# Designing a minibinder against a glyoxalase/bleomycin resistance protein/dioxygenase

The target is a glyoxalase/bleomycin resistance protein/dioxygenase from the Terrabacteria group, possibly one domain of it.

Target sequence: MTDSPAPGLHLQPMVHVQQMEPAVAFYEALGATVLHGSRDGDFVMLRIGDSQLGLLAHPPNPEQNEGTVELNFDTADDLAAVQTRLAAAGVTIVAPANDTGFGQQLQVATPDGLLVKINRLEPDRYR

Starting binder sequence: DEEDEFDNIPFTPEERRNLGRTYRALLARGDRRALRRYVRRVRRNLRKLLEAVDGEPTEEQREALYTYRAFFFYLMPR

The predicted pose of the binder on its target:
Amino acid sequence: MTDSPAPGLHLQPMVHVQQMEPAVAFYEALGATVLHGSRDGDFVMLRIGDSQLGLLAHPPNPEQNEGTVELNFDTADDLAAVQTRLAAAGVTIVAPANDTGFGQQLQVATPDGLLVKINRLEPDRYR
Amino acid sequence: DEEDEFDNIPFTPEERRNLGRTYRALLARGDRRALRRYVRRVRRNLRKLLEAVDGEPTEEQREALYTYRAFFFYLMPR
């Protein structure tokens, strides 16, 4: 018998890098290991300690208010419900929950204007 | 007819490692038709992969799924 998974958002930051191989080597020196992706590719997911950190080999898009480090979250929660709860709490909704082609993404902003992205995978597609 | 065939062309592992880079090269050229065809090709390949997975994905299937996920959530910003 398995317990129901805890609801909530799980932090998964993404960092934009200029060159993947030197960036991976840097994080490996900090103790990270590659979970997914190729060192010569444009995306790598790392594990460091109990956390995951994504690397993206392209610059952030300032027109979309992306920083070099992006705070992303993953969730199994229903994003419409998350959006409703956050809006009721006064959180700024930058982009409402929308299909991304592989699941849904909700974009919000902190009081300081930092863009935060919240992703929900389509869990049934992995069964 | 030729566009439908393009949408069904599988990606090699090297092409999957460069989904984002290829997307940005097309965007920089300003060829919106080619860009839309490329996104459709990625989407079609993802759907085929999801249909092909039965039970636990193989290592190659898992890596491809993760790469397509990264494309849509992280590599194809607007």
């Amino acid at each position: 018998m398995t317990d129901s998974p805890a609801p909530g958002l799980h932090l998964q930051p993404m960092v934009h890098v200029q060159q993947m191989e030197p960036a991976v080597a840097f994080y490996e020196a900090l103790g990270a290991t590659v979970l997914h992706g190729s060192r010569d590719g444009d995306f790598v997911m790392l594990r460091i300690g109990d956390s995951q950190l994504g690397l993206l080999a392209h610059p952030p898009n300032p027109e979309q208010n992306e920083g070099t480090v992006e705070l992303n979250f993953d969730t199994a929660d229903d994003l419409a419900a998350v959006q409703t709860r956050l809006a009721a709490a006064g959180v700024t909704i930058v982009a409402p929950a929308n299909d991304t082609g592989f699941g849904q993404q909700l974009q919000v902003a902190t009081p300081d204007g930092l863009l935060v992205k919240i992703n929900r995978l389509e869990p049934d597609r992995y069964r | 007819d030729e566009e439908d065939e393009f949408d069904n062309i599988p990606f090699t592992p090297e092409e999957r490692r460069n989904l984002g880079r290829t997307y940005r090269a097309l965007l920089a050229r300003g060829d919106r038709r080619a860009l839309r065809r490329y996104v459709r090709r990625v989407r079609r390949n993802l759907r085929k992969l999801l249909e092909a997975v039965d039970g636990e994905p193989t290592e190659e299937q898992r890596e491809a799924l993760y790469t397509y996920r990264a494309f849509f959530f992280y590599l194809m910003p607007r």

All structures and binding outcomes here are computed predictions, with no affinity measurements behind them.

## 1. Y74→W

The mutation Y74→W, in the binder's helix 4, is predicted to be tolerated. Tyrosine lies against target M14, F43 and L56 and hydrogen-bonds to Q12. Tryptophan keeps that hydrophobic seat, reaches M45 and hydrogen-bonds to N72 instead, suggesting that either ring suits this partly polar site. With no clear gain, the starting design remains the parent sequence, the one on which further variants are built.

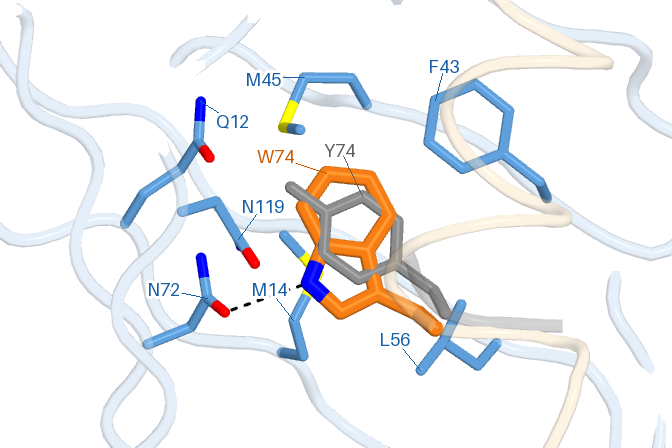
Y74→W near target Q12, M14, F43, M45, L56 and N72, with the old side chain gray, the new one orange and target residues blue. Throughout, dashed lines are the polar contacts of just the one model drawn; a bond that most other predictions lack is treated as absent in the text.

## 2. R43→Y

Predicted affinity is essentially unchanged by R43→Y in helix 3. Arginine only grazes target T100 and G101, whereas tyrosine settles against G101. Binder F72 and F73 meanwhile lose contact with target T100, which may offset any benefit. The parent sequence keeps R43.

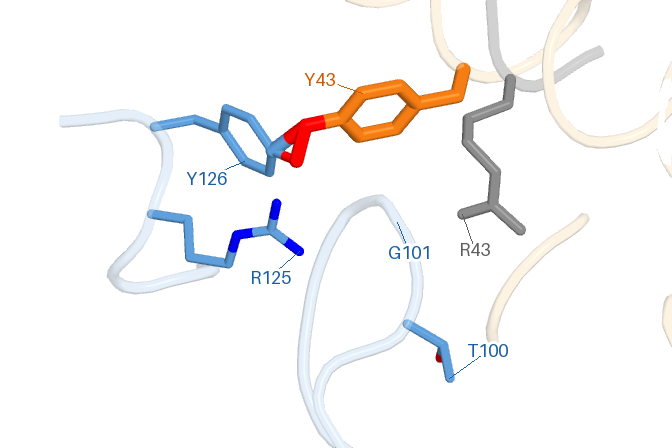
R43→Y beside target T100, G101, R125 and Y126.

## 3. V53→I

The loop mutation V53→I is predicted to strengthen binding. Neither side chain makes lasting contact with the target, so any effect is probably indirect, perhaps through the way the binder's helices sit together. In the model, binder Y74 exchanges its hydrogen bond to target Q12 for one to D74 and meets N72, while binder L75 reaches target H58. This variant becomes the parent sequence.

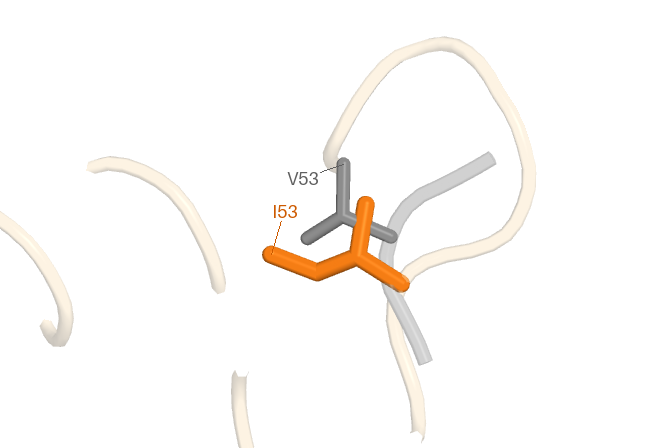
V53→I, with no target residue near enough to be drawn.

## 4. R17→G

With R17→G in helix 2, predicted affinity falls. Arginine lies along the target loop at S38, D40 and G41 and forms a salt bridge with D40. Glycine retains only the backbone hydrogen bond to target D42. The lost side-chain contacts are a likely cause, and glycine may also loosen the helix. R17 stays.

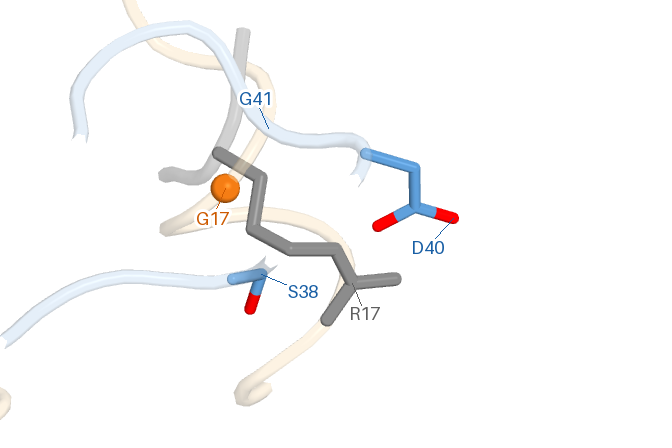
R17→G next to target S38, D40 and G41.

## 5. F72→E

The predicted effect of F72→E in helix 4 is negative. The phenyl ring covers target T100, G101 and F102, but glutamate touches only F102. A carboxylate is costly to withdraw from water and offers little nonpolar surface, so it is probably a poor match for this uncharged loop. The parent sequence retains F72.

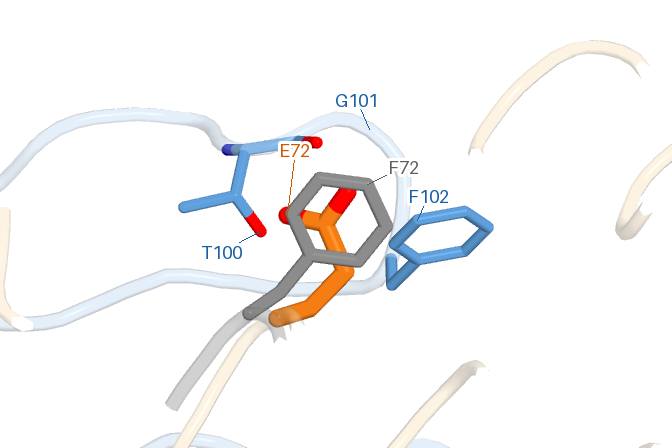
F72→E at target T100, G101 and F102.

## 6. Y74→L

Y74→L is predicted to weaken binding. In the parent sequence, this helix 4 tyrosine contacts target M14, L56 and N72 and hydrogen-bonds to D74. Leucine meets only M14 and F43, and its side chain cannot form a hydrogen bond. Since tryptophan is tolerated in the starting design, the site appears to prefer a large ring with a polar group over a smaller, purely hydrophobic residue. Y74 is kept.

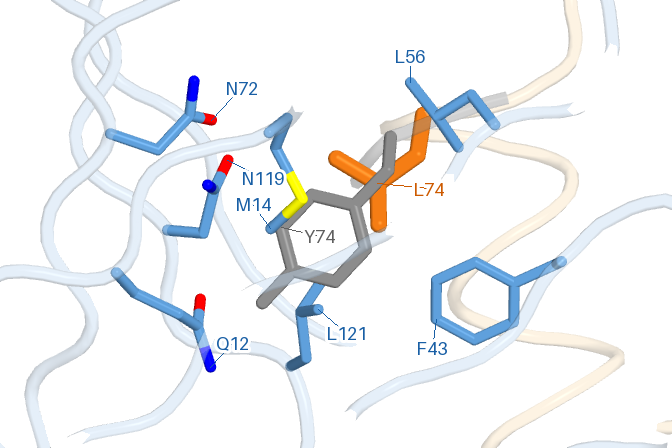
Y74→L among target Q12, M14, F43, L56 and N72.

## 7. P77→E

Near the binder's C terminus, P77→E is predicted to be severely damaging. Proline rests against target N61, but the glutamate variant yields no reliable bound arrangement, so its contacts cannot be read. Proline restricts backbone rotation and may hold the tail in place after helix 4. Lost rigidity and added negative charge are both possible causes. The mutation is discarded.

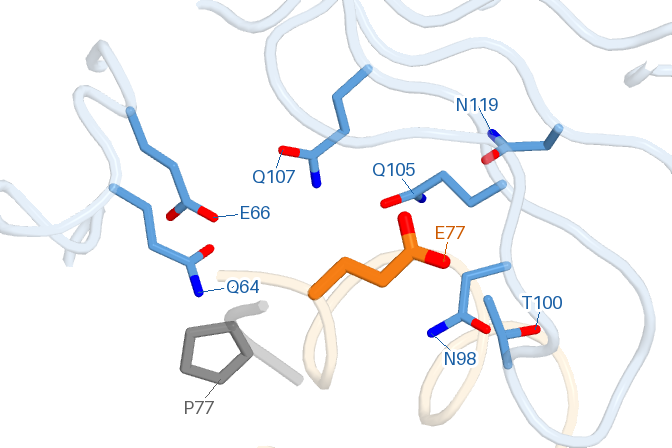
P77→E laid onto the parent sequence's pose, near target Q64, E66, Q105 and Q107.

## 8. R17→E

Reversing the helix 2 charge with R17→E lowers predicted affinity. Glutamate hydrogen-bonds to target S38, but it places a negative charge beside D40, where arginine forms a salt bridge. The backbone hydrogen bond to target D42 also disappears. Together with the glycine variant, this suggests that a long, positive side chain suits the acidic loop. R17 is retained.

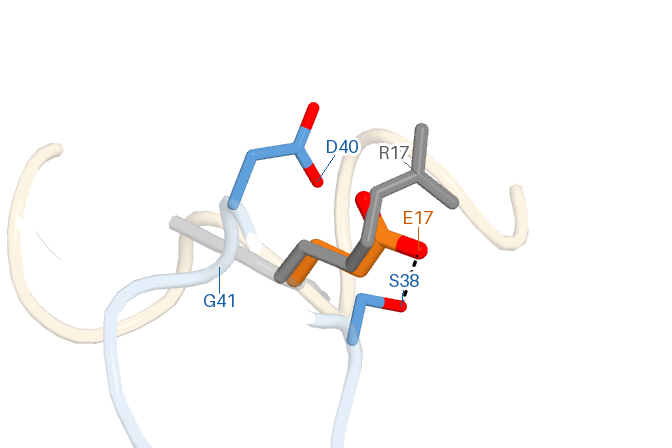
R17→E facing target S38, D40 and G41.

## 9. Y66→T

The helix 4 mutation Y66→T has a neutral predicted effect. Tyrosine spans target H36, F43 and M45, while threonine reaches only H36. Binder L75 gains contact with target F43 and binder L50 with F102, so either these shifts compensate or the ring contributes little. The parent sequence is unchanged.

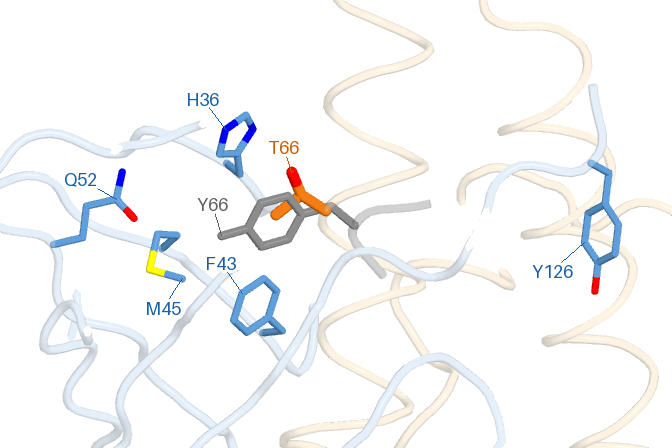
Y66→T near target H36, F43 and M45.

## 10. R21→V

R21→V, in helix 2, is predicted to be tolerated. Valine gives up arginine's hydrogen bonds to the backbone of target D40 and G41, yet it still lies against D42 and bonds to it through its own backbone. Those retained interactions may be the useful ones, since hydrogen bonds from a flexible side chain often gain little over bonds to water. The variant is not carried forward.

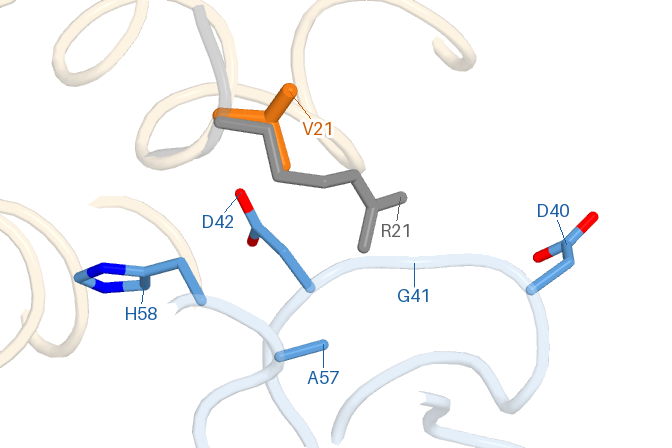
R21→V beside target D40, G41, D42, A57 and H58.

## 11. R69→H

Predicted affinity rises with R69→H in helix 4. Both residues contact target F102 and L121, but histidine lacks arginine's salt bridge to D74. Binder Y74 also loses its hydrogen bond to target D74, while binder R21 shifts its bonding from the backbone of target G41 to that of A57.

The contacts alone do not explain the gain. A compact, largely uncharged ring may be easier to bury against two hydrophobic residues than a charged arginine is. H69 joins I53 in the parent sequence.

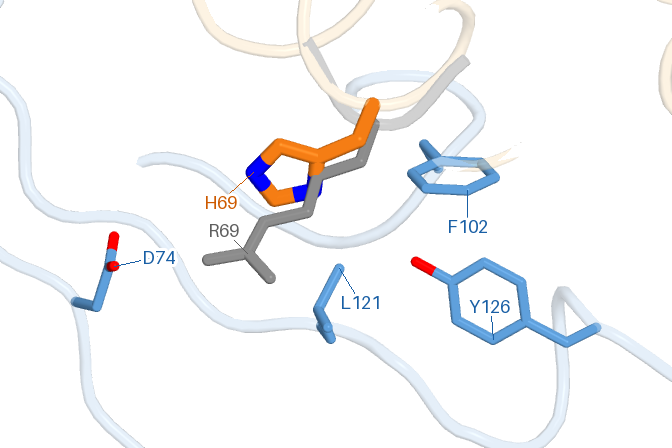
R69→H near target D74, F102 and L121.

## 12. Y68→F

Removing a hydroxyl from helix 4 with Y68→F is predicted to weaken binding. Both rings merely brush target F102, and no other contact changes, so the interface offers no explanation. The hydroxyl might help the binder's own structure or its interaction with water. Y68 stays.

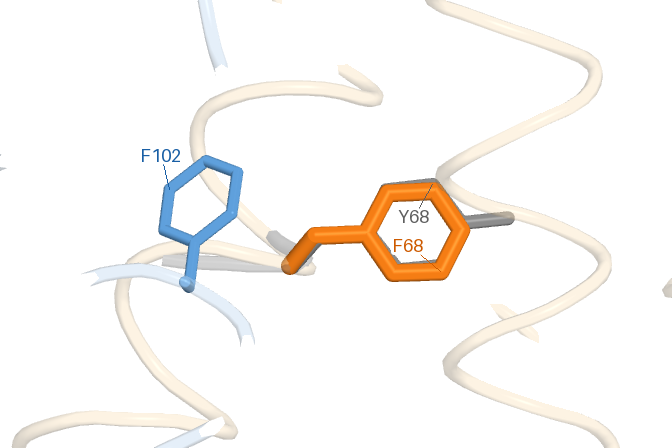
Y68→F beside target F102.

## 13. L75→H

At the end of helix 4, L75→H is predicted to be advantageous. Leucine simply rests against target H58, whereas histidine fits against both D42 and H58 and hydrogen-bonds to each. An imidazole ring can donate and accept hydrogen bonds, which plausibly suits these polar neighbors better than a hydrocarbon does. Binder R78 also gains contact with target Q64 and a hydrogen bond to Q107. The parent sequence now carries I53, H69 and H75.

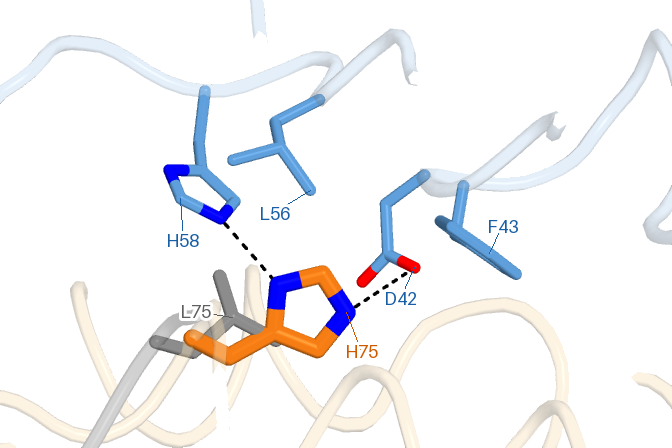
L75→H among target D42, F43, L56 and H58.

## 14. E63→D

Shortening a helix 4 side chain with E63→D leaves predicted affinity about level. Glutamate only skims target H36 and G37 in this parent sequence, and aspartate makes no persistent contact. So marginal an interaction probably contributes little. The parent sequence keeps E63.

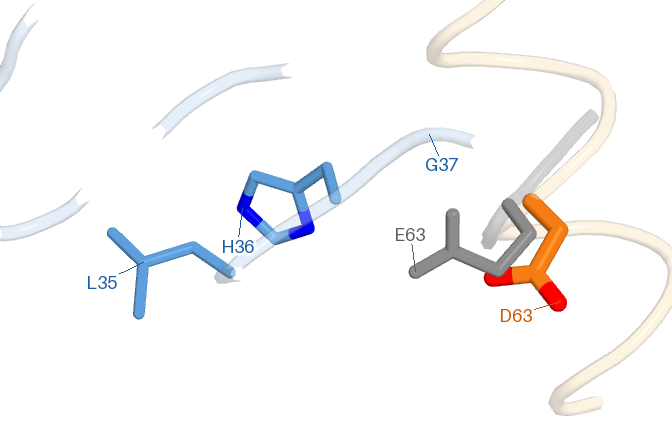
E63→D near target L35, H36 and G37.

## 15. F73→K

The predicted effect of F73→K in helix 4 is strongly negative. Phenylalanine nestles among target T100, F102, G103, N119, R120 and L121. Of these, lysine retains only N119 and L121, although it preserves the backbone hydrogen bond to Q105 and adds a salt bridge to D74. The ion pair apparently cannot make up for the lost ring and the cost of burying a charge. F73 remains.

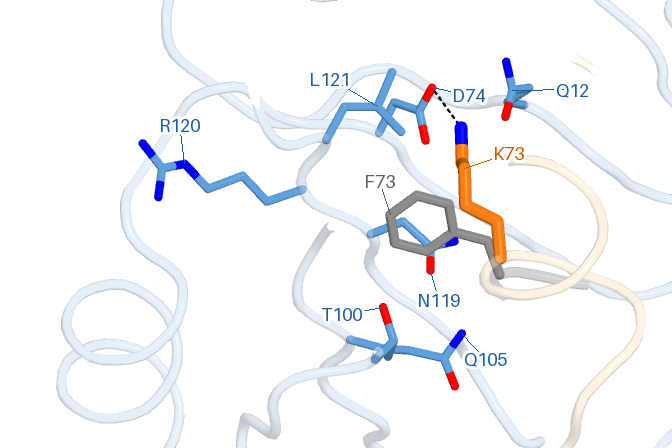
F73→K surrounded by target D74, T100, Q105, N119, R120 and L121.

## 16. Y66→A

Y66→A is predicted to be tolerated. In the current parent sequence, this helix 4 tyrosine touches target H36 and hydrogen-bonds to it. Alanine keeps the contact without the bond, and binder L65 loses touch with target F102. As with threonine, the result suggests that the ring and its hydroxyl are dispensable. The variant is not adopted.

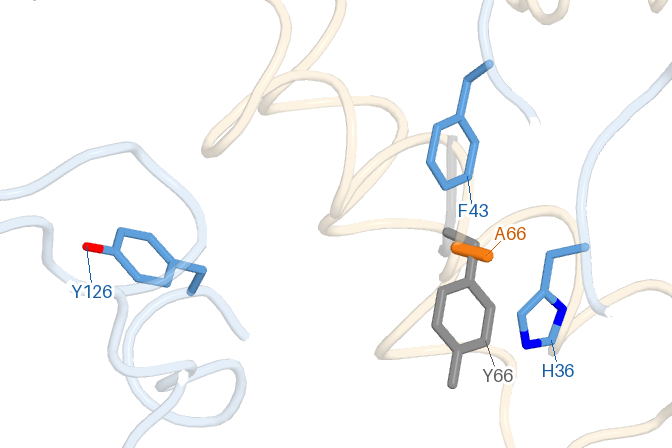
Y66→A near target H36, F43 and Y126.

## 17. Y66→I

Predicted affinity holds steady with Y66→I. Isoleucine gives up the hydrogen bond to target H36 but contacts both H36 and F43. Binder Y74 meanwhile gains a hydrogen bond to target Q12 and leaves N72. Threonine, alanine and isoleucine all keep contact with H36, which may be all this position needs. The parent sequence retains Y66.

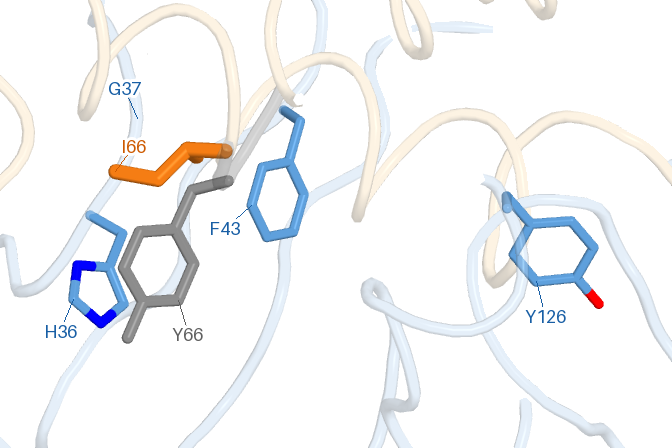
Y66→I beside target H36, G37 and F43.

## 18. Y68→R

Y68→R in helix 4 is predicted to be damaging. Tyrosine's glancing contact with target F102 disappears, and binder F72 loses touch with target T100 and G101. Because phenylalanine also lowers predicted affinity, aromatic character alone seems insufficient here. Tyrosine may support the binder's local structure, though the contacts do not establish this. Y68 is kept.

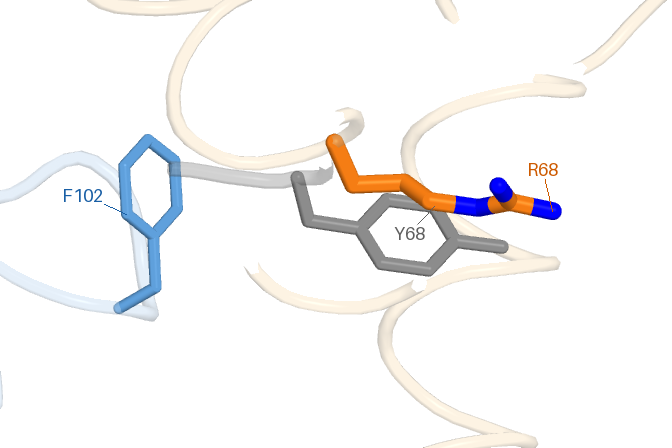
Y68→R near target F102.

## The resulting design

The best design overall is the variant from step 13, which combines V53→I, R69→H and L75→H. It is predicted to bind far better than the starting design, and its interface is modelled with confidence.

Final binder sequence: DEEDEFDNIPFTPEERRNLGRTYRALLARGDRRALRRYVRRVRRNLRKLLEAIDGEPTEEQREALYTYHAFFFYHMPR

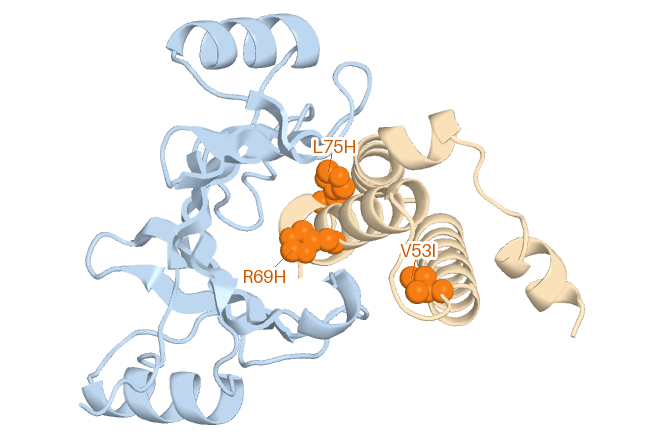
The whole final complex, with the target pale blue, the binder pale orange and the side chains that differ from the start shown as orange spheres.

## What this target wants from a binder

The predictions favor a row of rings along binder helix 4. F73 fills the site around target F102, N119 and L121, and F72 covers T100 through F102. Position 74 needs a large aromatic with a polar group, tyrosine or tryptophan, against target M14, F43, L56 and N72. Histidine is preferred to arginine at binder position 69, beside target F102 and L121, and to leucine at 75, where it hydrogen-bonds to target D42 and H58.

On helix 2, the models favor arginine at position 17, paired with target D40, while the nearby binder backbone hydrogen-bonds to target D42. They also favor binder P77, Y68 and I53, whose value is not evident from direct contacts. Binder positions 21, 43, 63 and 66 accept the substitutions tried, with 66 taking several different side chains.

The changes to avoid, on these predictions, are above all lysine at 73 and glutamate at 77, followed by glutamate at 72, leucine at 74, glycine or glutamate at 17, and phenylalanine or arginine at 68. A salt bridge to target D74 does not appear worth the loss of a well-fitted ring.